The target is mitochondrial 54S ribosomal protein L3 from Kickxellaceae.

Target sequence: MFTSRSIQYAGSLAAPISRRVGYLGGLRLMATESHAPIKSRSKAAAAGPTTYSALIARLDLKFEDPKTMEQVCTHKSYEQGRLACNDRMQWVGKRVLNLFVGEHLAAKYPNLSVEMLQDLQHAYFGLSSLAEVGRHFGMQPALRWESVVKEAPEVGLTKVLGKSVQALVGAVYQEQGALAAKDFVHKHILGTRALDVESIMQIKNPKLMLVALTKEKGLPRPVARILKETGRFTSSPVFVIGVFCGAKMIGMGFGSSLKMGEYRASKDALIKHYAKEIKDFNFPTIGEGEEADVTFFPPKYQDSAARA

Starting binder: MKGEFLKNPSLRKEYEFNLEAFREVQKKEGRKLTLDEIKYALGMEPDEDDPDSLAMAETAYEQLQAE

Predicted structure:
């Protein structure tokens, strides 16, 4: 616990960037001579003043000073940290973004476990995914940063670009307020992403989880039934399996074997009951004067996924 | 767990690119990189908590040590 934190702090106390140059000597790589500068690809071409004004206009932002956007796009590695960088903006923006994303996911998927919600957040709102958002915004050519790996100058780009998107959210929050930041996140980050919960959710034993779920809810034990089968004695048999709770089919799956079909049908049923979407919902961060009918957690939420 | 991030095609492509870059560094320096050096090169802060970033750095480190 503290030992892990102490190790992290000791790494930080190693005077990260400048004081650890000797230990990063291998990573001082093509700068070993310092006198034979390693070419940095396209860095200088990206930093024109009209670039930042164009980004502000493209994203319909209300930054009065283009230097705000310039700072959003400036990583602390640029010019040895001598310029105003996005570090504090990113710190704030990460927390603001996580609040709006977290409340959205929690409200939309009230029956997902915390582990599954975290999997969704990492898949769609982690730094790699935010870097894709930043590329779509056109931010990548506007970045000002320096890779540690001089011969491969794009090493580290994903983190820098993703952090710049977080910094942008922070700048909107700081300059235009929480409601503007919420609208920005909803319009540009949440509203442009289709979530595929099924592909991300990891269910190791869906049959056992489904039995436990139905027992906890006082429902009949789930029973698998063959709905259709084709090509039984061919090299490509297809079984269509339905899982029933009493007379009601609660899941369906296809497979080349009965067991695979039942696995997929059980997983389908769990997704429908654990990952049930709620549409047309409101958030606690709804602005003043808006009517709110918000339930963060449904009255019947149960932590049945704890067995997973 | 370890390696699950490789199921994402974008993360797999990034990992393979980063891994090759680190191999070239190790060849030129005549030594293996430490985990801290790999994290630093990937733009990670000492207190980084992004699971894919941590997994990528650790997986690259372990692969390079095995080579």
């Amino acid at each position: 616990m503290f030992t892990s934190r102490s190790i992290q702090y000791a790494g930080s106390l190693a005077a990260p960037i400048s004081r650890r140059v000797g230990y990063l000597g291998g990573l001082r790589l093509m700068a070993t001579e310092s006198h034979a500068p390693i070419k940095s690809r396209s860095k200088a071409a990206a930093a024109g003043p009209t670039t930042y004004s164009a980004l502000i206009a493209r994203l319909d932002l209300k930054f009065e000073d283009p230097k705000t956007m310039e700072q959003v796009c400036t990583h602390k590695s640029y010019e040895q940290g001598r310029l105003a960088c996005n570090d504090r903006m990113q710190w704030v923006g990460k927390r603001v973004l996580n609040l709006f994303v977290g409340e959205h996911l929690a409200a939309k998927y009230p029956n997902l476990s915390v582990e599954m919600l975290q999997d969704l957040q990492h898949a769609y709102f982690g730094l790699s995914s935010l870097a894709e958002v930043g590329r779509h915004f056109g931010m990548q050519p506007a970045l000002r940063w320096e890779s540690v790996v001089k011969e491969a100058p794009e090493v580290g780009l994903t983190k820098v670009l993703g952090k710049s998107v977080q910094a942008l959210v922070g700048a909107v929050y700081q300059e235009q307020g929480a409601l503007a930041a919420k609208d920005f996140v909803h319009k540009h980050i949440l509203g442009t992403r289709a979530l595929d919960v099924e592909s991300i959710m990891q269910i190791k034993n869906p049959k056992l989880m489904l039995v436990a779920l139905t027992k906890e809810k006082g429902l009949p034990r789930p029973v698998a039934r063959i709905l259709k089968e084709t090509g039984r004695f061919t090299s490509s048999p297809v079984f269509v399996i339905g899982v029933f709770c009493g007379a009601k089919m609660i899941g369906m799956g296809f497979g080349s074997s009965l067991k695979m079909g039942e696995y997929r049908a059980s997983k389908d049923a769990l997704i429908k009951h654990y990952a049930k979407e709620i549409k047309d919902f409101n958030f606690p961060t709804i602005g003043e004067g808006e009517e709110a009918d918000v339930t963060f957690f449904p009255p019947k939420y149960q932590d049945s996924a704890a067995r997973a | 767990m370890k390696g699950e991030f490789l199921k994402n095609p974008s993360l797999r492509k990034e990992y393979e690119f980063n891994l090759e870059a680190f191999r070239e560094v190790q060849k030129k320096e005549g030594r293996k990189l430490t985990l801290d050096e790999i994290k630093y090169a990937l733009g990670m802060e000492p207190d980084e908590d992004d699971p894919d970033s941590l997994a990528m750095a650790e997986t690259a480190y372990e692969q390079l040590q095995a080579e």

All structures and changes in binding described here are predictions, not measurements.

The first candidate is E29K+P51R. In the binder, E29 on helix 1 has no lasting target contact, while P51 on helix 3 rests against target H122. Predicted affinity is essentially unchanged, so the starting design stays. R51 keeps the H122 contact and forms a salt bridge with target D119. The binder also shifts, gaining a hydrogen bond from D50 to the backbone of target L127 but losing the bridge from E45 to target K163, so the gains and losses may cancel.

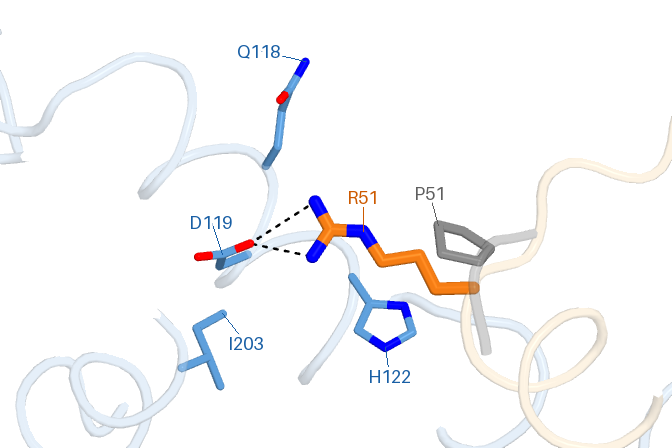
P51R near target Q118, D119, H122 and I203, with the old side chain gray, the new one orange and target residues blue. In every panel, a dashed line is a polar contact in that particular model; a bond that most other predictions lack is treated as absent in the text.

E14R+E29D+L42I+D49P replaces E14, which hydrogen-bonds to target T158, and loop residue D49, which pairs with target K94. L42 on helix 2 only grazes target V155, G156 and K159, and E29 is free. The candidate underperforms badly in silico and has no reliable docked position. Removing two acidic side chains with specific partners is a plausible cause.

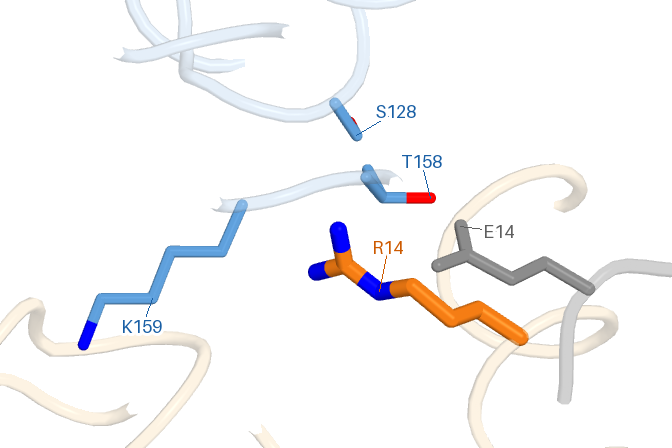
E14R with target S128, T158 and K159.

E48Q neutralizes a binder loop residue that brushes target L127 and K163. Predicted affinity is lower, and the binding mode becomes uncertain. Glutamine is about the size of glutamate, which suggests that the negative charge near K163 matters even without close contact.

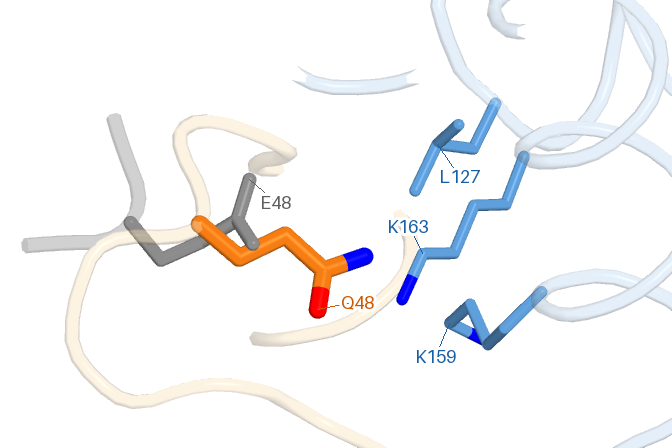
E48Q with target L127, K159 and K163.

E24M changes a helix 1 residue with no regular partner on the target. The modelled interface holds level, and the substitution is not kept. The binder moves and M24 just reaches target E151, apparently too lightly to matter.

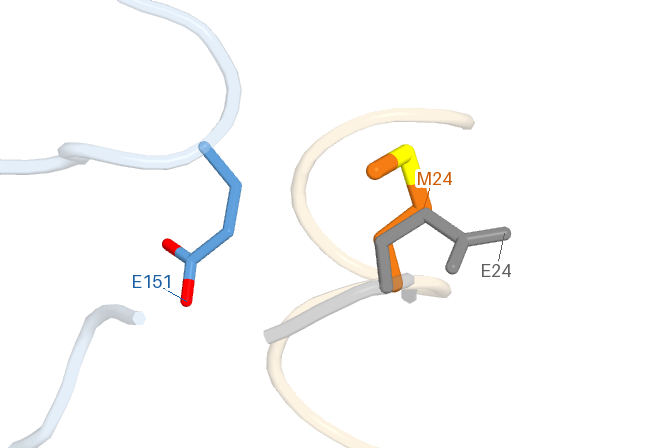
E24M beside target E151.

In R31L+E37I+Y40I+D52E, the main contact at stake is Y40 on helix 2, which lies against target L24 and V148. R31 and E37 skim target Y23, and D52 skims target H122. The modelled interface deteriorates sharply, leaving no dependable pose. Isoleucine may be unable to cover the surface that the tyrosine ring does, though the other substitutions could contribute.

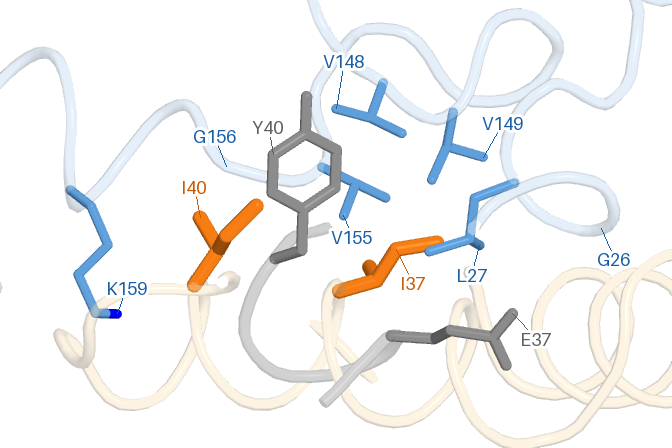
Y40I and E37I, overlaid on the earlier pose, with target G26, L27, V148, V149, V155, G156 and K159.

A41N+E45D alters A41 on helix 2, in light contact with target V148, V149, V155 and G156, and loop residue E45, which bridges to target K76 and K163. This pair underperforms in silico and cannot be placed with confidence. A polar amide probably suits the valine-rich patch poorly, but its effect is not separated from that of shortening the acid.

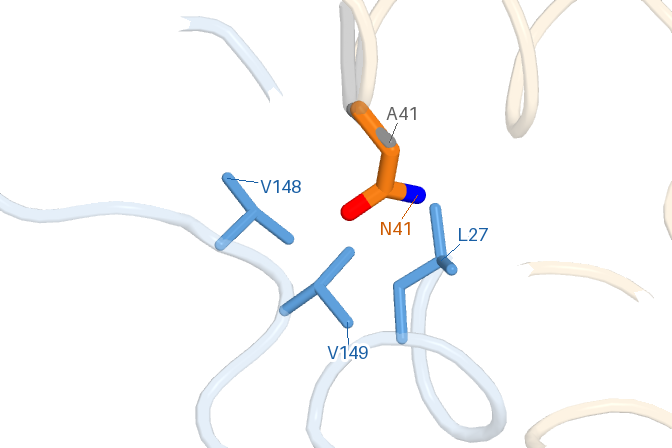
A41N, overlaid on the earlier pose, with target L27, V148 and V149.

S10A+E45I+P46R+P51A also replaces the lysine-pairing E45, along with P51 against target H122, S10 at the edge of target E132, and the unengaged P46. Predicted affinity is much lower, with no settled binding mode. Isoleucine cannot form either salt bridge, and an arginine next door may make the loop still less suited to the target's lysines.

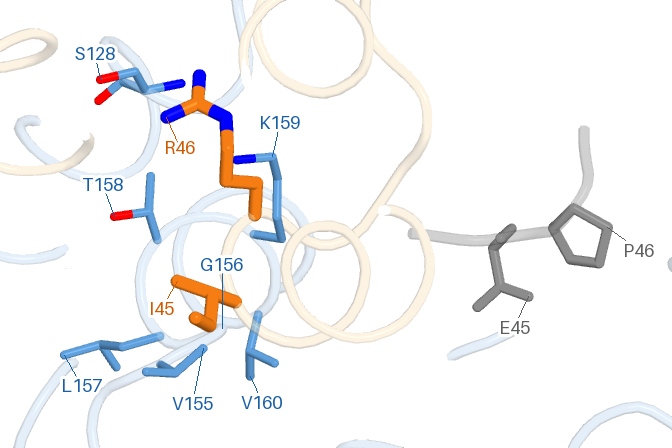
E45I and P46R, overlaid on the earlier pose, with target S128 and V155 through V160.

F17L+E29M changes two helix 1 residues: F17, which lies on target E154 and V155, and the contact-free E29. The candidate performs about the same in silico and is set aside. L17 retains only a glancing contact with E154, and M29 makes none. The contacts do not explain why the lost packing costs so little.

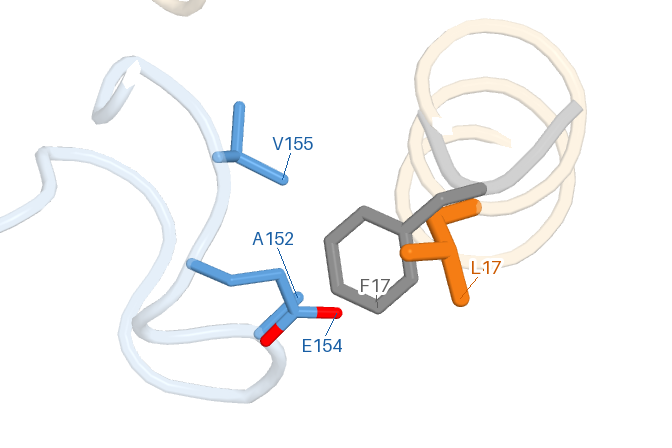
F17L with target A152, E154 and V155.

L33D+P51K puts charges at loop residue L33, which has no persistent target contact, and at P51, the partner of target H122. The modelled interface deteriorates greatly, and no trustworthy pose emerges. L33 might support the binder's own fold, but the target contacts offer no clear explanation.

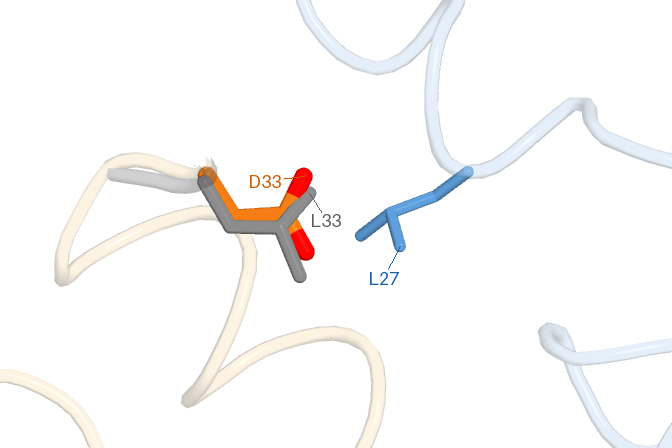
L33D, overlaid on the earlier pose, with target L27.

E24M+E37D+A41L+E45D revisits the unengaged E24, E37 near target Y23, A41 at the valine patch, and E45 with its two salt bridges. Predicted affinity is higher, and this becomes the best design so far, carrying all four substitutions forward. L41 packs against target V149, M24 meets target E151, D45 keeps both bridges, and D37 has no steady partner. The binder also repositions: F17 reaches target A152, D50 hydrogen-bonds to the backbone of target L127, and D52 bonds to target S128, while S53 loses its hydrogen bond to target K159.

Leucine against valine is an attractive explanation, since E24M alone is neutral and E45D also appears in an underperforming candidate with asparagine at 41. Still, no candidate isolates A41L.

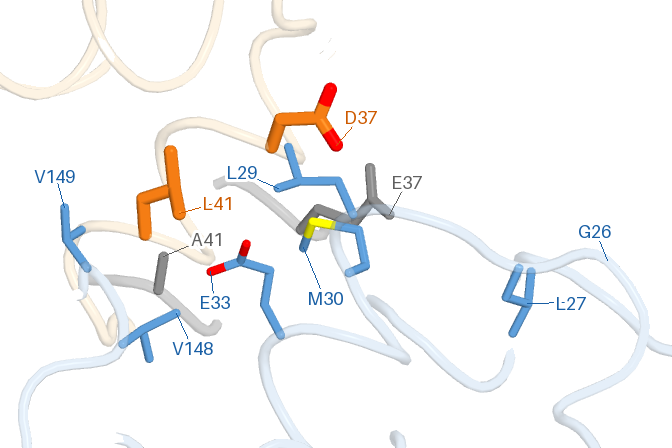
A41L and E37D with target G26, L27, L29, M30, E33, V148 and V149.

A21F enlarges a helix 1 residue that lightly touches target V149, A152 and V155. It underperforms the best design so far by a wide margin in silico, and its placement is unreliable. The alanine probably sits where the two surfaces come too close to admit a phenyl ring.

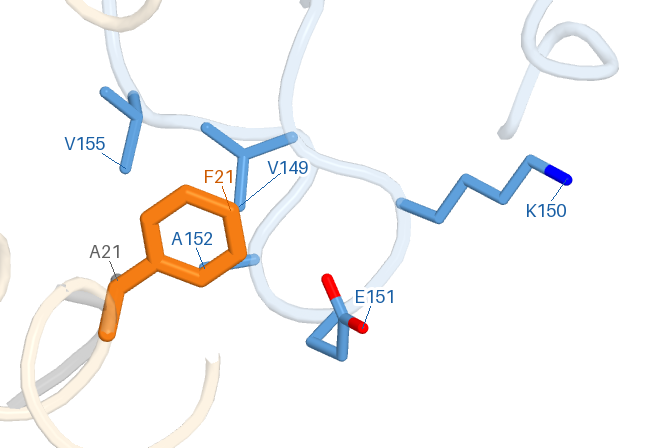
A21F, overlaid on the earlier pose, with target V149, K150, E151, A152 and V155.

L41Y exchanges the leucine on target V149 for an aromatic residue. Predicted affinity is far lower. Y41 contacts both V148 and V149 of the target, but the binder shifts and D52 loses its hydrogen bond to target S128. The bulkier, more rigid ring may gain local contact at the expense of the overall fit.

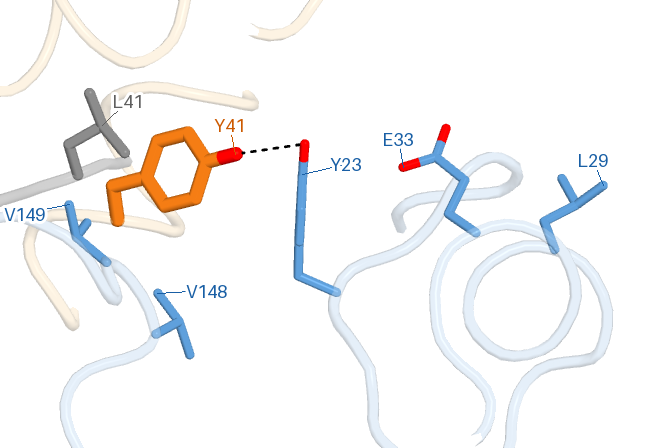
L41Y with target Y23, L29, E33, V148 and V149.

In L11M+L42N+G43M+D50Q, the outgoing L11 rests on target S128, and L42 grazes target V155, G156 and K159. In the binder's loop, the G43 backbone hydrogen-bonds to target K159, and D50 bonds to the backbone of target L127. The modelled interface deteriorates severely, with no well-defined pose. Making position 42 polar or disturbing the D50 bond could be responsible, but the four effects cannot be separated.

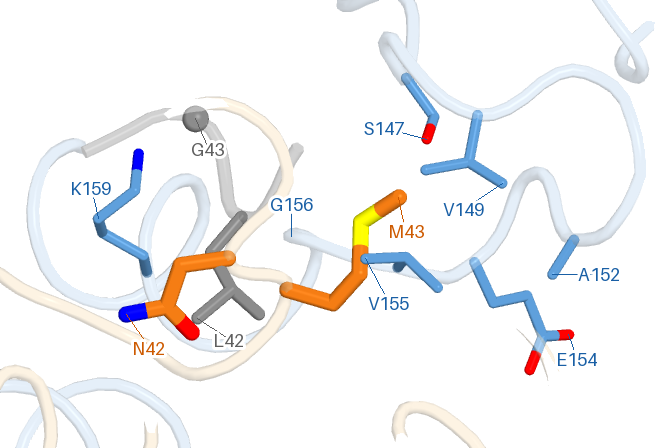
G43M and L42N, overlaid on the earlier pose, with target S147, V149, A152, E154, V155, G156 and K159.

F17Y+P51G changes the ring lying across target A152, E154 and V155, and the proline against target H122. The pair outperforms the best design so far in silico, and both substitutions are kept. In a shifted pose, Y17 preserves the packing and adds a hydrogen bond to the E154 backbone, while G51 gives up the H122 contact. Tyrosine's ability to combine ring packing with hydrogen bonding is the likelier benefit, although glycine may also help the binder settle.

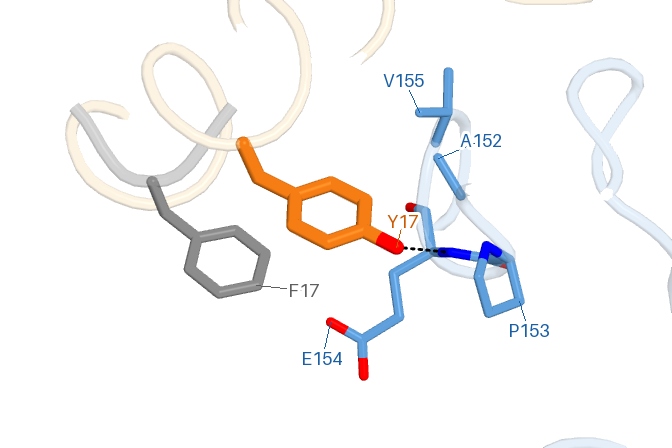
F17Y with target A152, P153, E154 and V155.

Y17A+D37E trims that tyrosine, with its packing and its bond to target E154, and restores glutamate at the unengaged position 37. Predicted affinity is much lower, and the binder has no convincing placement. Since earlier designs dock with E37, losing the ring is the more probable cause. Leucine is tolerated at 17 in the starting design, but alanine may be too small.

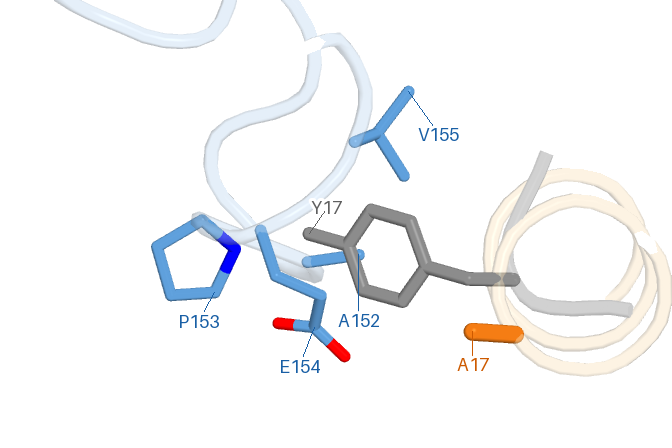
Y17A with target A152, P153, E154 and V155.

G43M, on its own, adds a side chain to the loop glycine whose backbone bonds to target K159. The modelled interface improves, and the substitution is kept. M43 trades that bond for packing against target G156. As the binder shifts, L41 gains contact with target V148 and S53 with target K159, while M24 leaves target E151. Methionine plausibly fills the space beside a target glycine. Its earlier showing in L11M+L42N+G43M+D50Q therefore probably reflects the accompanying substitutions or the different background.

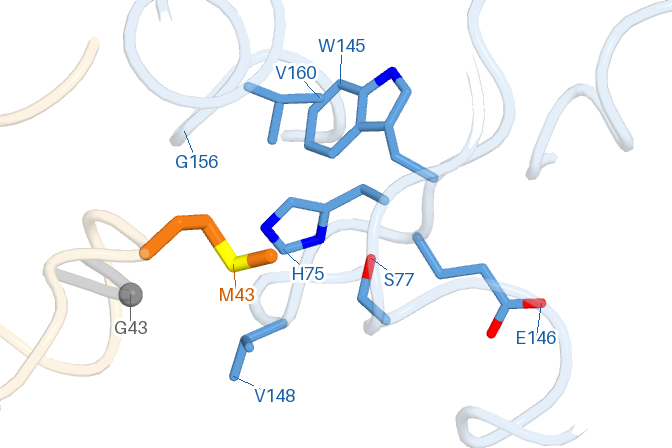
G43M with target H75, S77, W145, E146, V148, G156 and V160.

The best design overall is F17Y+E24M+E37D+A41L+G43M+E45D+P51G, with a confidently modelled interface and much higher predicted affinity than the start.

Final binder: MKGEFLKNPSLRKEYEYNLEAFRMVQKKEGRKLTLDDIKYLLMMDPDEDDGDSLAMAETAYEQLQAE

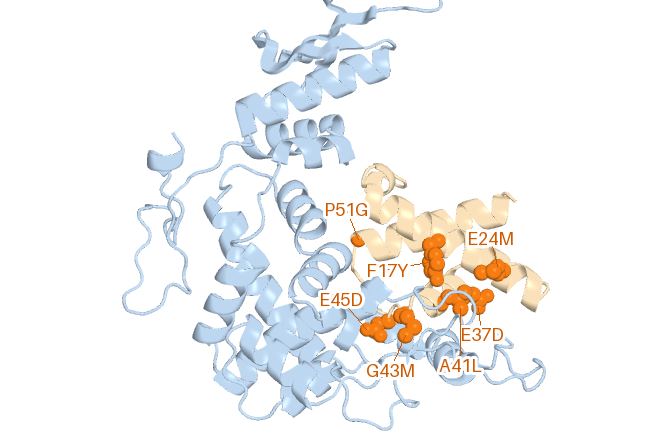
The final complex, with the target pale blue, the binder pale orange and side chains that differ from the start as orange spheres.

Against this target, the predictions favor carefully sized, largely nonpolar side chains along the target's V148 to G156 stretch. On the binder, that means tyrosine at 17 for packing and a backbone hydrogen bond, tyrosine at 40 and leucine at 41 against the valines, and methionine at 43 against target G156. Binder E14 and K28 flank this patch, pairing with target T158 and E151 respectively.

They also favor an acidic binder loop: aspartate or glutamate at 45 for target K76 and K163, E48 for target K163, D49 for target K94, and D50 for the backbone of target L127. Binder positions 29 and 51 appear more permissive. The predictions argue against an aromatic ring at 21 or 41 and against removing the loop's negative charges. Less certainly, because these changes come only in combinations, they also disfavor alanine at 17 and polar replacements at 33, 41 or 42.